Designing a minibinder against Hippea PtsN

The site on this target, the putative PTS IIA-like nitrogen-regulatory protein PtsN from Hippea, mixes exposed hydrophobic side chains with lysines. A binder has to cover the greasy parts without stranding charges or backbone polar groups away from water.

Target sequence: MKENRITDFINTVKLNINCKEKFECLKKMAEYLAKENNLNSEDVFSLLMAREKFGSTAVGGYFALPHAKMDSLSKLICGIFTTEEPIDFGSLDGVPSQIFLVVLAPSSKPSILLKALAKAAKIFKDNQLKERIISEKDKEKVIEFIKNKEEELKKG

Starting binder, 63 residues: MPLSPAEQERANRARAIRPMLDIGSDPRFWQLDANSDEAFRRFEASLSPEGQRKVAFIRKYFI

Every structure and effect here is computed, and none has been confirmed by experiment. Each trial modifies the template, meaning the leading design at that point, and is compared with it.

1. The substitutions are D to N at position 33, D to E at 37 and F to Y at 62. The binder's D33 backbone hydrogen-bonds to target K115, D37 bonds to the backbone of target S111 and I112, and F62 lies against target T57, V59, L65, H67 and L117. Now, when it comes to this trio, predicted binding gets much worse. No reliable pose emerges. A hydroxyl may suit the largely nonpolar pocket at 62 poorly, but nothing isolates it.

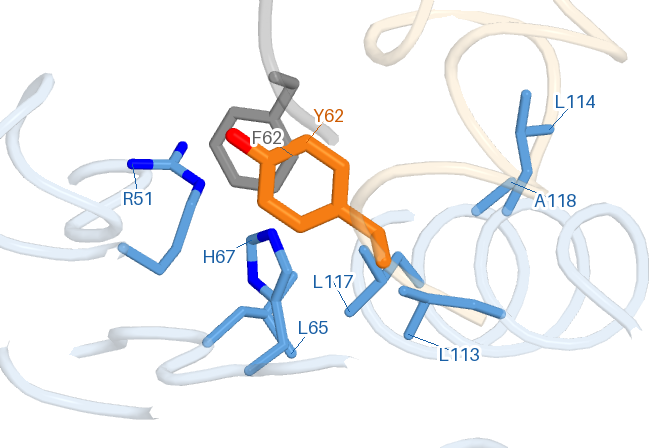
F to Y at position 62, overlaid on the template's pose near target R51, L65, H67 and L117, with the old side chain gray, the new one orange and target residues blue. Throughout, dashed lines are the polar contacts of just the one model drawn; only those that persist from model to model count as bonds in the text.

2. Next are R to M at position 13, A to Y at 34 and F to R at 62. R13 rests on target F54 and G55, A34 on target N4 and F9, and F62 fills its pocket. Against the target, these make for a worse predicted binder. M13 keeps both neighbors and Y34 reaches further, but R62 gives up the ring's packing and puts positive charge near target R51, a plausible cause.

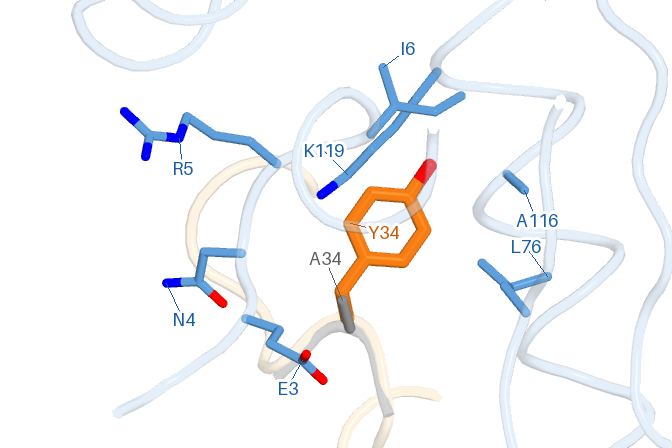
A to Y at position 34, with target E3, N4, I6, L76 and K119.

3. Take D to I at position 37 and I to M at 58. D37 accepts backbone hydrogen bonds from target S111 and I112, while I58 touches target L114. Flag on this pair: a large predicted affinity loss. M58 still meets L114, but I37 cannot make those bonds. The aspartate probably caps the start of the target helix, satisfying its exposed amides.

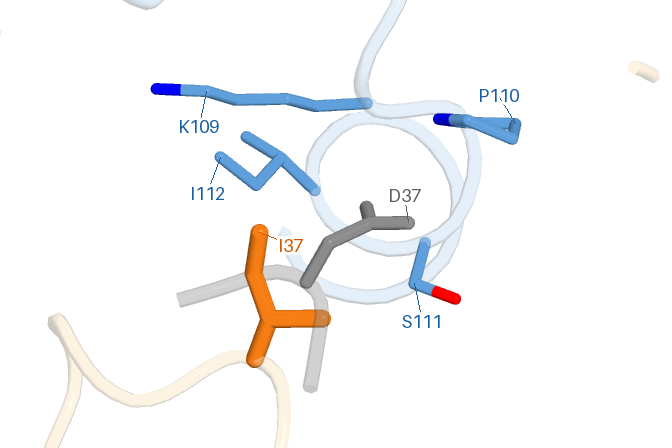
D to I at position 37, with target K109, P110, S111 and I112.

4. Here it is F to I at position 40 and I to T at 58. F40 covers target S111, L114 and K115, and I58 shares L114. With these two, modelled binding gets worse. I40 shifts from L114 to target I112, while T58 stays on L114. Both are smaller, so that leucine is probably less well covered.

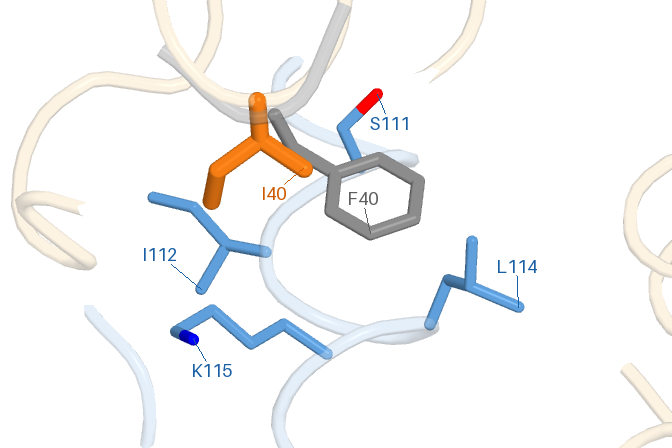
F to I at position 40, with target S111, I112, L114 and K115.

5. Now come R to D at position 13 and A to G at 34. R13 bonds to the target F54 backbone near the like-charged R51, and A34 touches target N4 and F9. They make for an essentially unchanged binder in the prediction. D13 bonds to the target S56 backbone, and G34 pairs with target E3, backbone to backbone. Neither original side chain looks essential.

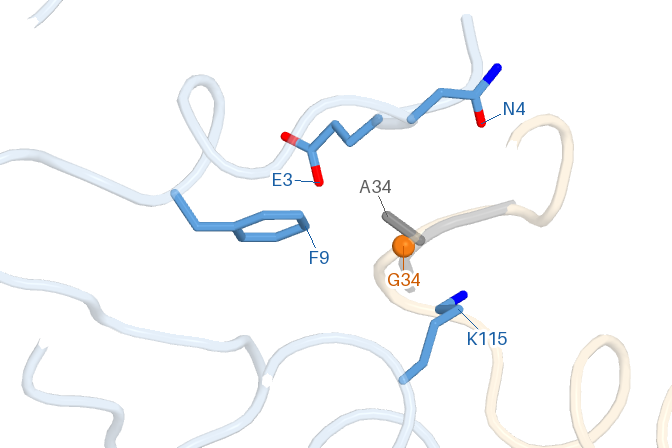
A to G at position 34, with target E3, N4, F9 and K115.

6. This trial has D to L at position 37 and F to W at 40, where the old residues hold the target helix from S111 to K115. Flag on the pair: a steep computed drop in affinity. W40 keeps the phenylalanine's neighbors and adds a bond to target S111, but L37 makes no lasting contact. As in trial 3, losing the cap is the likely cost.

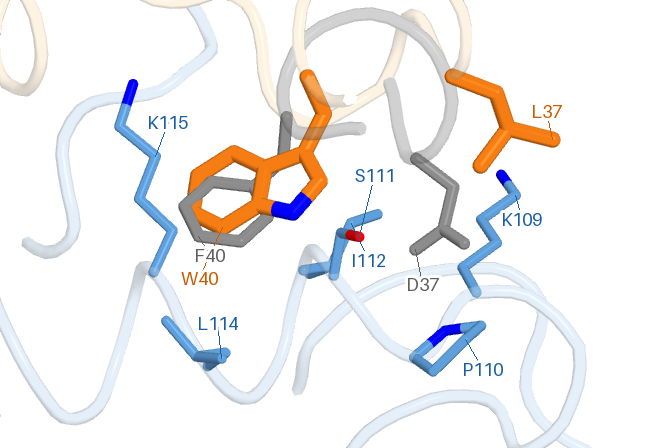
F to W at position 40 and D to L at 37, with target S111, I112, L114 and K115.

7. The substitutions are F to E at position 29, W to V at 30 and D to Y at 33. F29 touches target K115, A118 and K119, W30 spans target K119, K122, E150, L153 and K154, and D33 bonds to K115. Here, predicted binding gets far worse. The model cannot place the binder with confidence. Lysine stems are nonpolar, so removing both rings may strip away important packing.

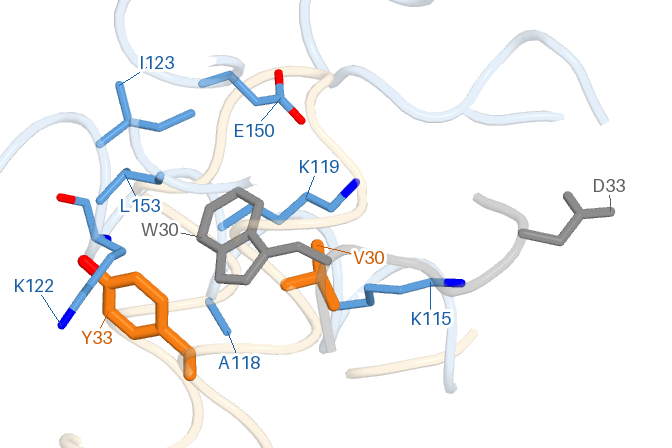
W to V at position 30 and D to Y at 33, overlaid on the template's pose near target K115, K119, K122 and L153.

8. Next come F to L at position 29 and F to H at 57. F29 sits on target K115, A118 and K119, whereas F57 has no persistent target contact. Together they make for a better predicted binder, which becomes the template. L29 keeps both lysines, H57 stays off the target, and the binder's A34 and N35 gain bonds to the backbone of target E3 and S74. The loop may settle better, though neither substitution can claim the credit alone.

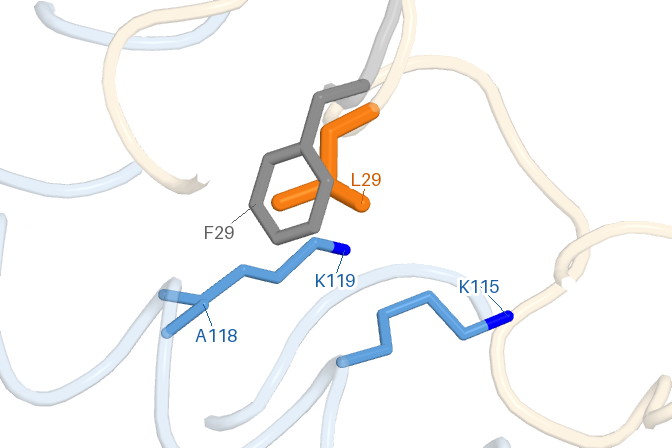
F to L at position 29, with target K115, A118 and K119.

9. Consider A to Q at position 39 and K to R at 60, neither originally in regular contact with the target. Flag on these: a likely no-op for predicted affinity. Q39 stays clear and R60 only grazes target F54, so both seem peripheral.

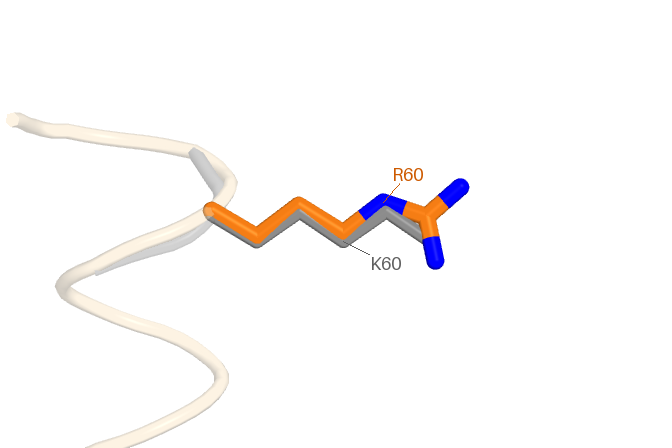
K to R at position 60, with no target residue near enough to draw.

10. Here we have L to H at position 21 and L to D at 29. L21 leans on target A121 and K125, and L29 on target K115 and K119. When it comes to this pair, computed binding gets much worse. No dependable pose results. As trial 7 also hints, nearby lysines need not favor an acid, perhaps because their carbon stems provide the contact.

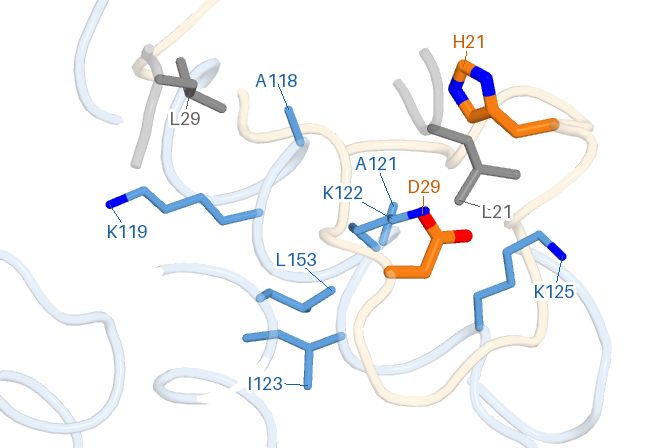
L to H at position 21 and L to D at 29, overlaid on the template's pose near target K119, A121, K122 and K125.

11. The substitutions are P to N at position 19, G to A at 24 and R to A at 42. G24 just brushes target A118 and K122, and the others have no stable target contact. The three make for a far better predicted binder, and the new template. A24 now nestles against both residues, N19 and A42 stay off the target, and the binder's R13 moves toward target S56, G90 and L92. The methyl may fill a gap, and replacing proline and glycine may steady the first helix, but the effects cannot be separated.

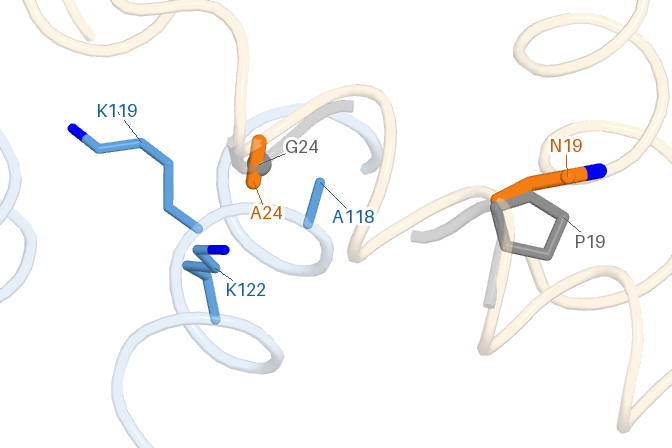
G to A at position 24 and P to N at 19, with target A118, K119 and K122.

12. Next are L to F at position 29 and I to A at 63. L29 touches target K115 and K119, while I63 meets target L113 and L114 and bonds through its backbone to target R51 and H67. Flag on the pair: little expected change in affinity. F29 regains target A118, and A63 keeps L114 and H67. Either both are tolerated or their effects cancel.

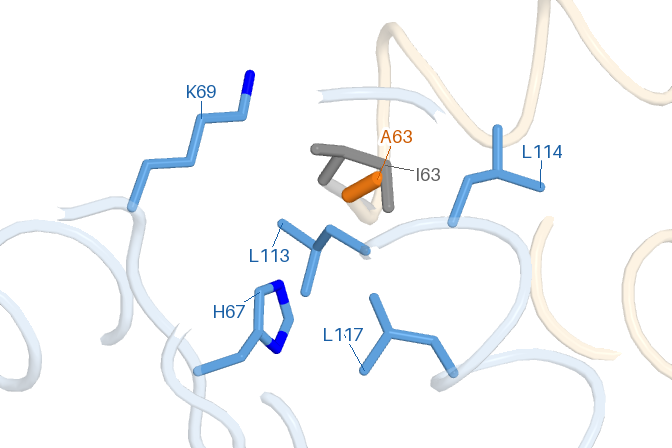
I to A at position 63, with target H67, L113 and L114.

13. Take R to M at position 10, W to Q at 30 and I to Q at 63. R10 touches target L92, W30 lies among target K119, K122, I123, E150, L153 and K154, and I63 covers target L113 and L114. With these, predicted binding gets far worse. M10 keeps L92, but Q30 loses K122, I123 and E150, and Q63 trades its contacts for a bond to the target P110 backbone. Lost nonpolar coverage probably explains it.

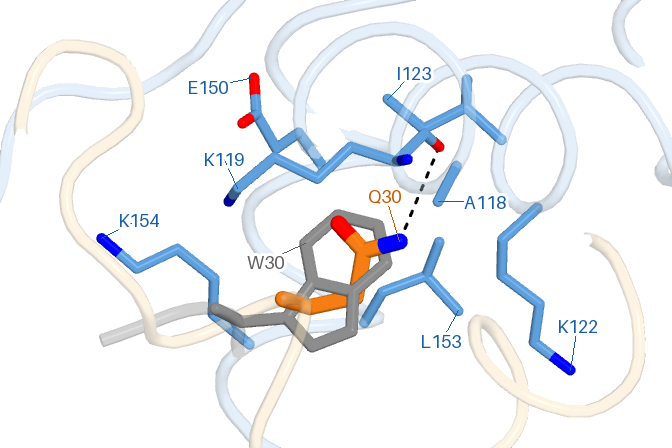
W to Q at position 30, with target K119, K122, I123, E150, L153 and K154.

14. This trial has A to T at position 34 and D to E at 37. A34 adjoins target E3, N4 and F9, and D37 caps the target helix at S111 and I112. They make for about the same binder in the model. T34 adds hydrogen bonds, and E37 still bonds to S111, though no longer to I112. A carboxylate appears to do the job at either length, which points suspicion in trial 1 toward the other substitutions.

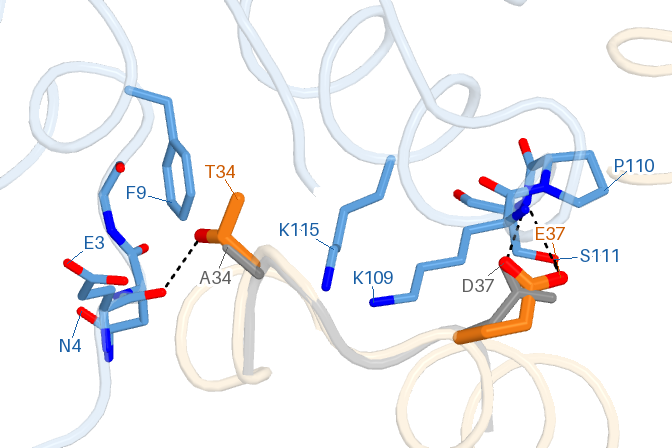
A to T at position 34 and D to E at 37, with target E3, N4, K109 and S111.

15. Now come A to P at position 24 and D to W at 33. A24 fits against target A118 and K122, while D33 touches target K2 and bonds to target K115. Flag on these: a large modelled affinity loss. The binder finds no convincing placement. Proline could distort the helix, or tryptophan could disturb the loop.

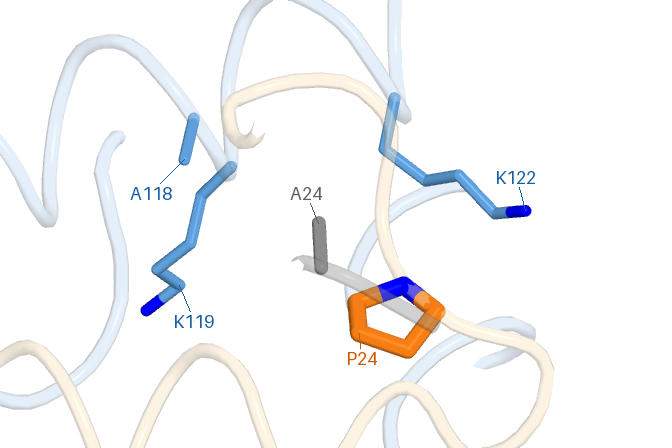
A to P at position 24, overlaid on the template's pose near target A118, K119 and K122.

16. The substitutions are S to N at position 25 and A to Q at 34. S25 bonds to target K122, and A34 sits by target E3, N4 and F9. For this pair, predicted binding stays about where it was. N25 preserves the bond, and Q34 extends to target I6, L76, A116 and K119. The extra contacts bring no evident net gain.

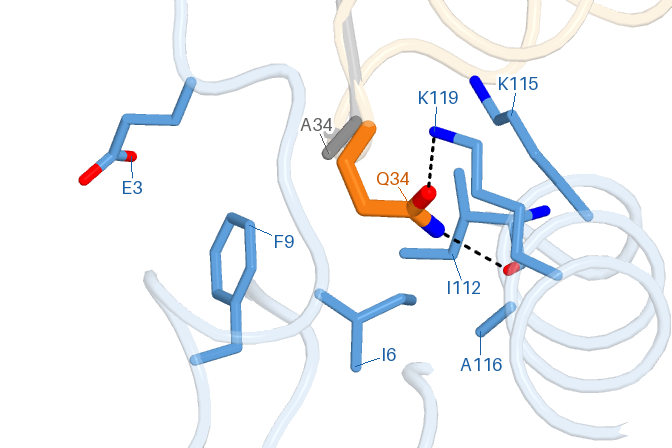
A to Q at position 34, with target I6, F9, I112, A116 and K119.

17. Next are A to P at position 34, R to A at 59 and F to L at 62. A34 pairs with the target E3 backbone, R59 lies on target L114, and F62 contacts target T57, V59, H67 and L117. These make for a worse predicted binder. P34 loses the E3 bond, A59 scarcely reaches L114, and L62 keeps its backbone bonds but loses the pocket packing. Any of these could contribute.

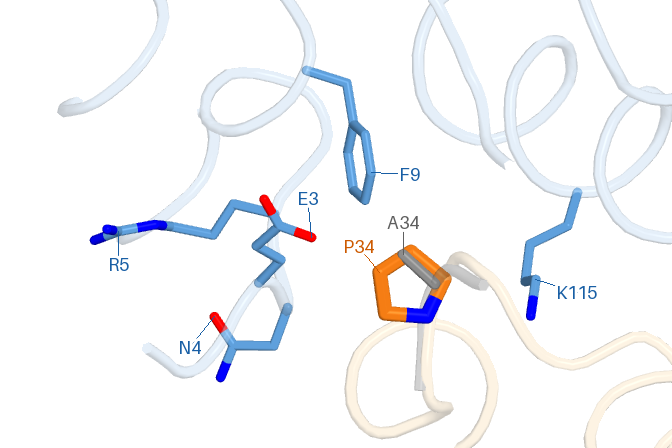
A to P at position 34, with target E3, N4 and F9.

18. Here it is S to F at position 36 and I to W at 63. S36 skims target I112 and K115, and I63 meets target R51, H67, L113 and L114. Flag on the pair: a sharp fall in predicted affinity. F36 adds little, while W63 reaches target K69 and P110 but loses R51 and L114. The binder's F62 also loses target V59, so the bulky ring may dislodge the C-terminus.

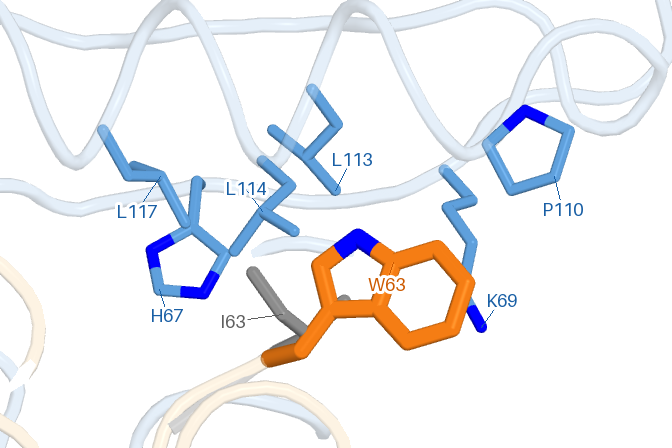
I to W at position 63, with target H67, K69, P110 and L113.

The overall best design comes from trial 11, carrying N19, A24, L29, A42 and H57. It is predicted to bind far better than the start, with a confidently modelled interface.

Final sequence: MPLSPAEQERANRARAIRNMLDIASDPRLWQLDANSDEAFRAFEASLSPEGQRKVAHIRKYFI

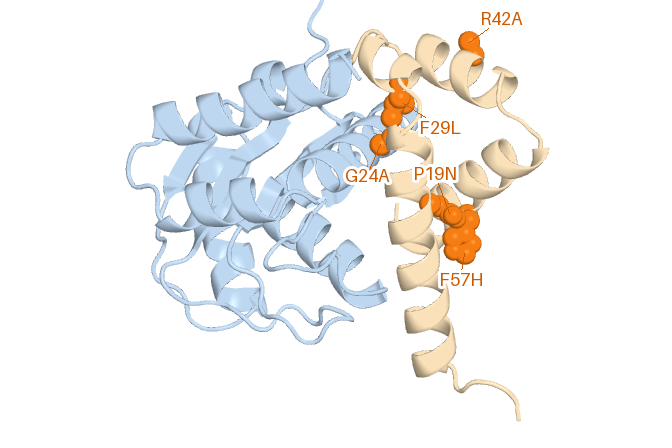
The final complex, with the target pale blue, the binder pale orange and side chains that differ from the start as orange spheres.

The predictions favor nonpolar coverage of the target helix running from S111 to K125, with a carboxylate at binder position 37 capping its start. On the binder, that means leucine at 21, alanine at 24, leucine or phenylalanine at 29, tryptophan at 30, and F40 and I58 over target L114. They also favor phenylalanine at 62, in the pocket by target V59 and L117, and aspartate at 33, since every variant replacing it loses its pose. Positions 13, 25, 34, 39 and 60 look more forgiving.

Since substitutions always come in groups, individual blame is tentative. Still, the predictions argue against hydrophobes at 37, acids at 29, shrinking 30, replacing the phenylalanine at 62, proline at 24 or 34, and glutamine or tryptophan at 63.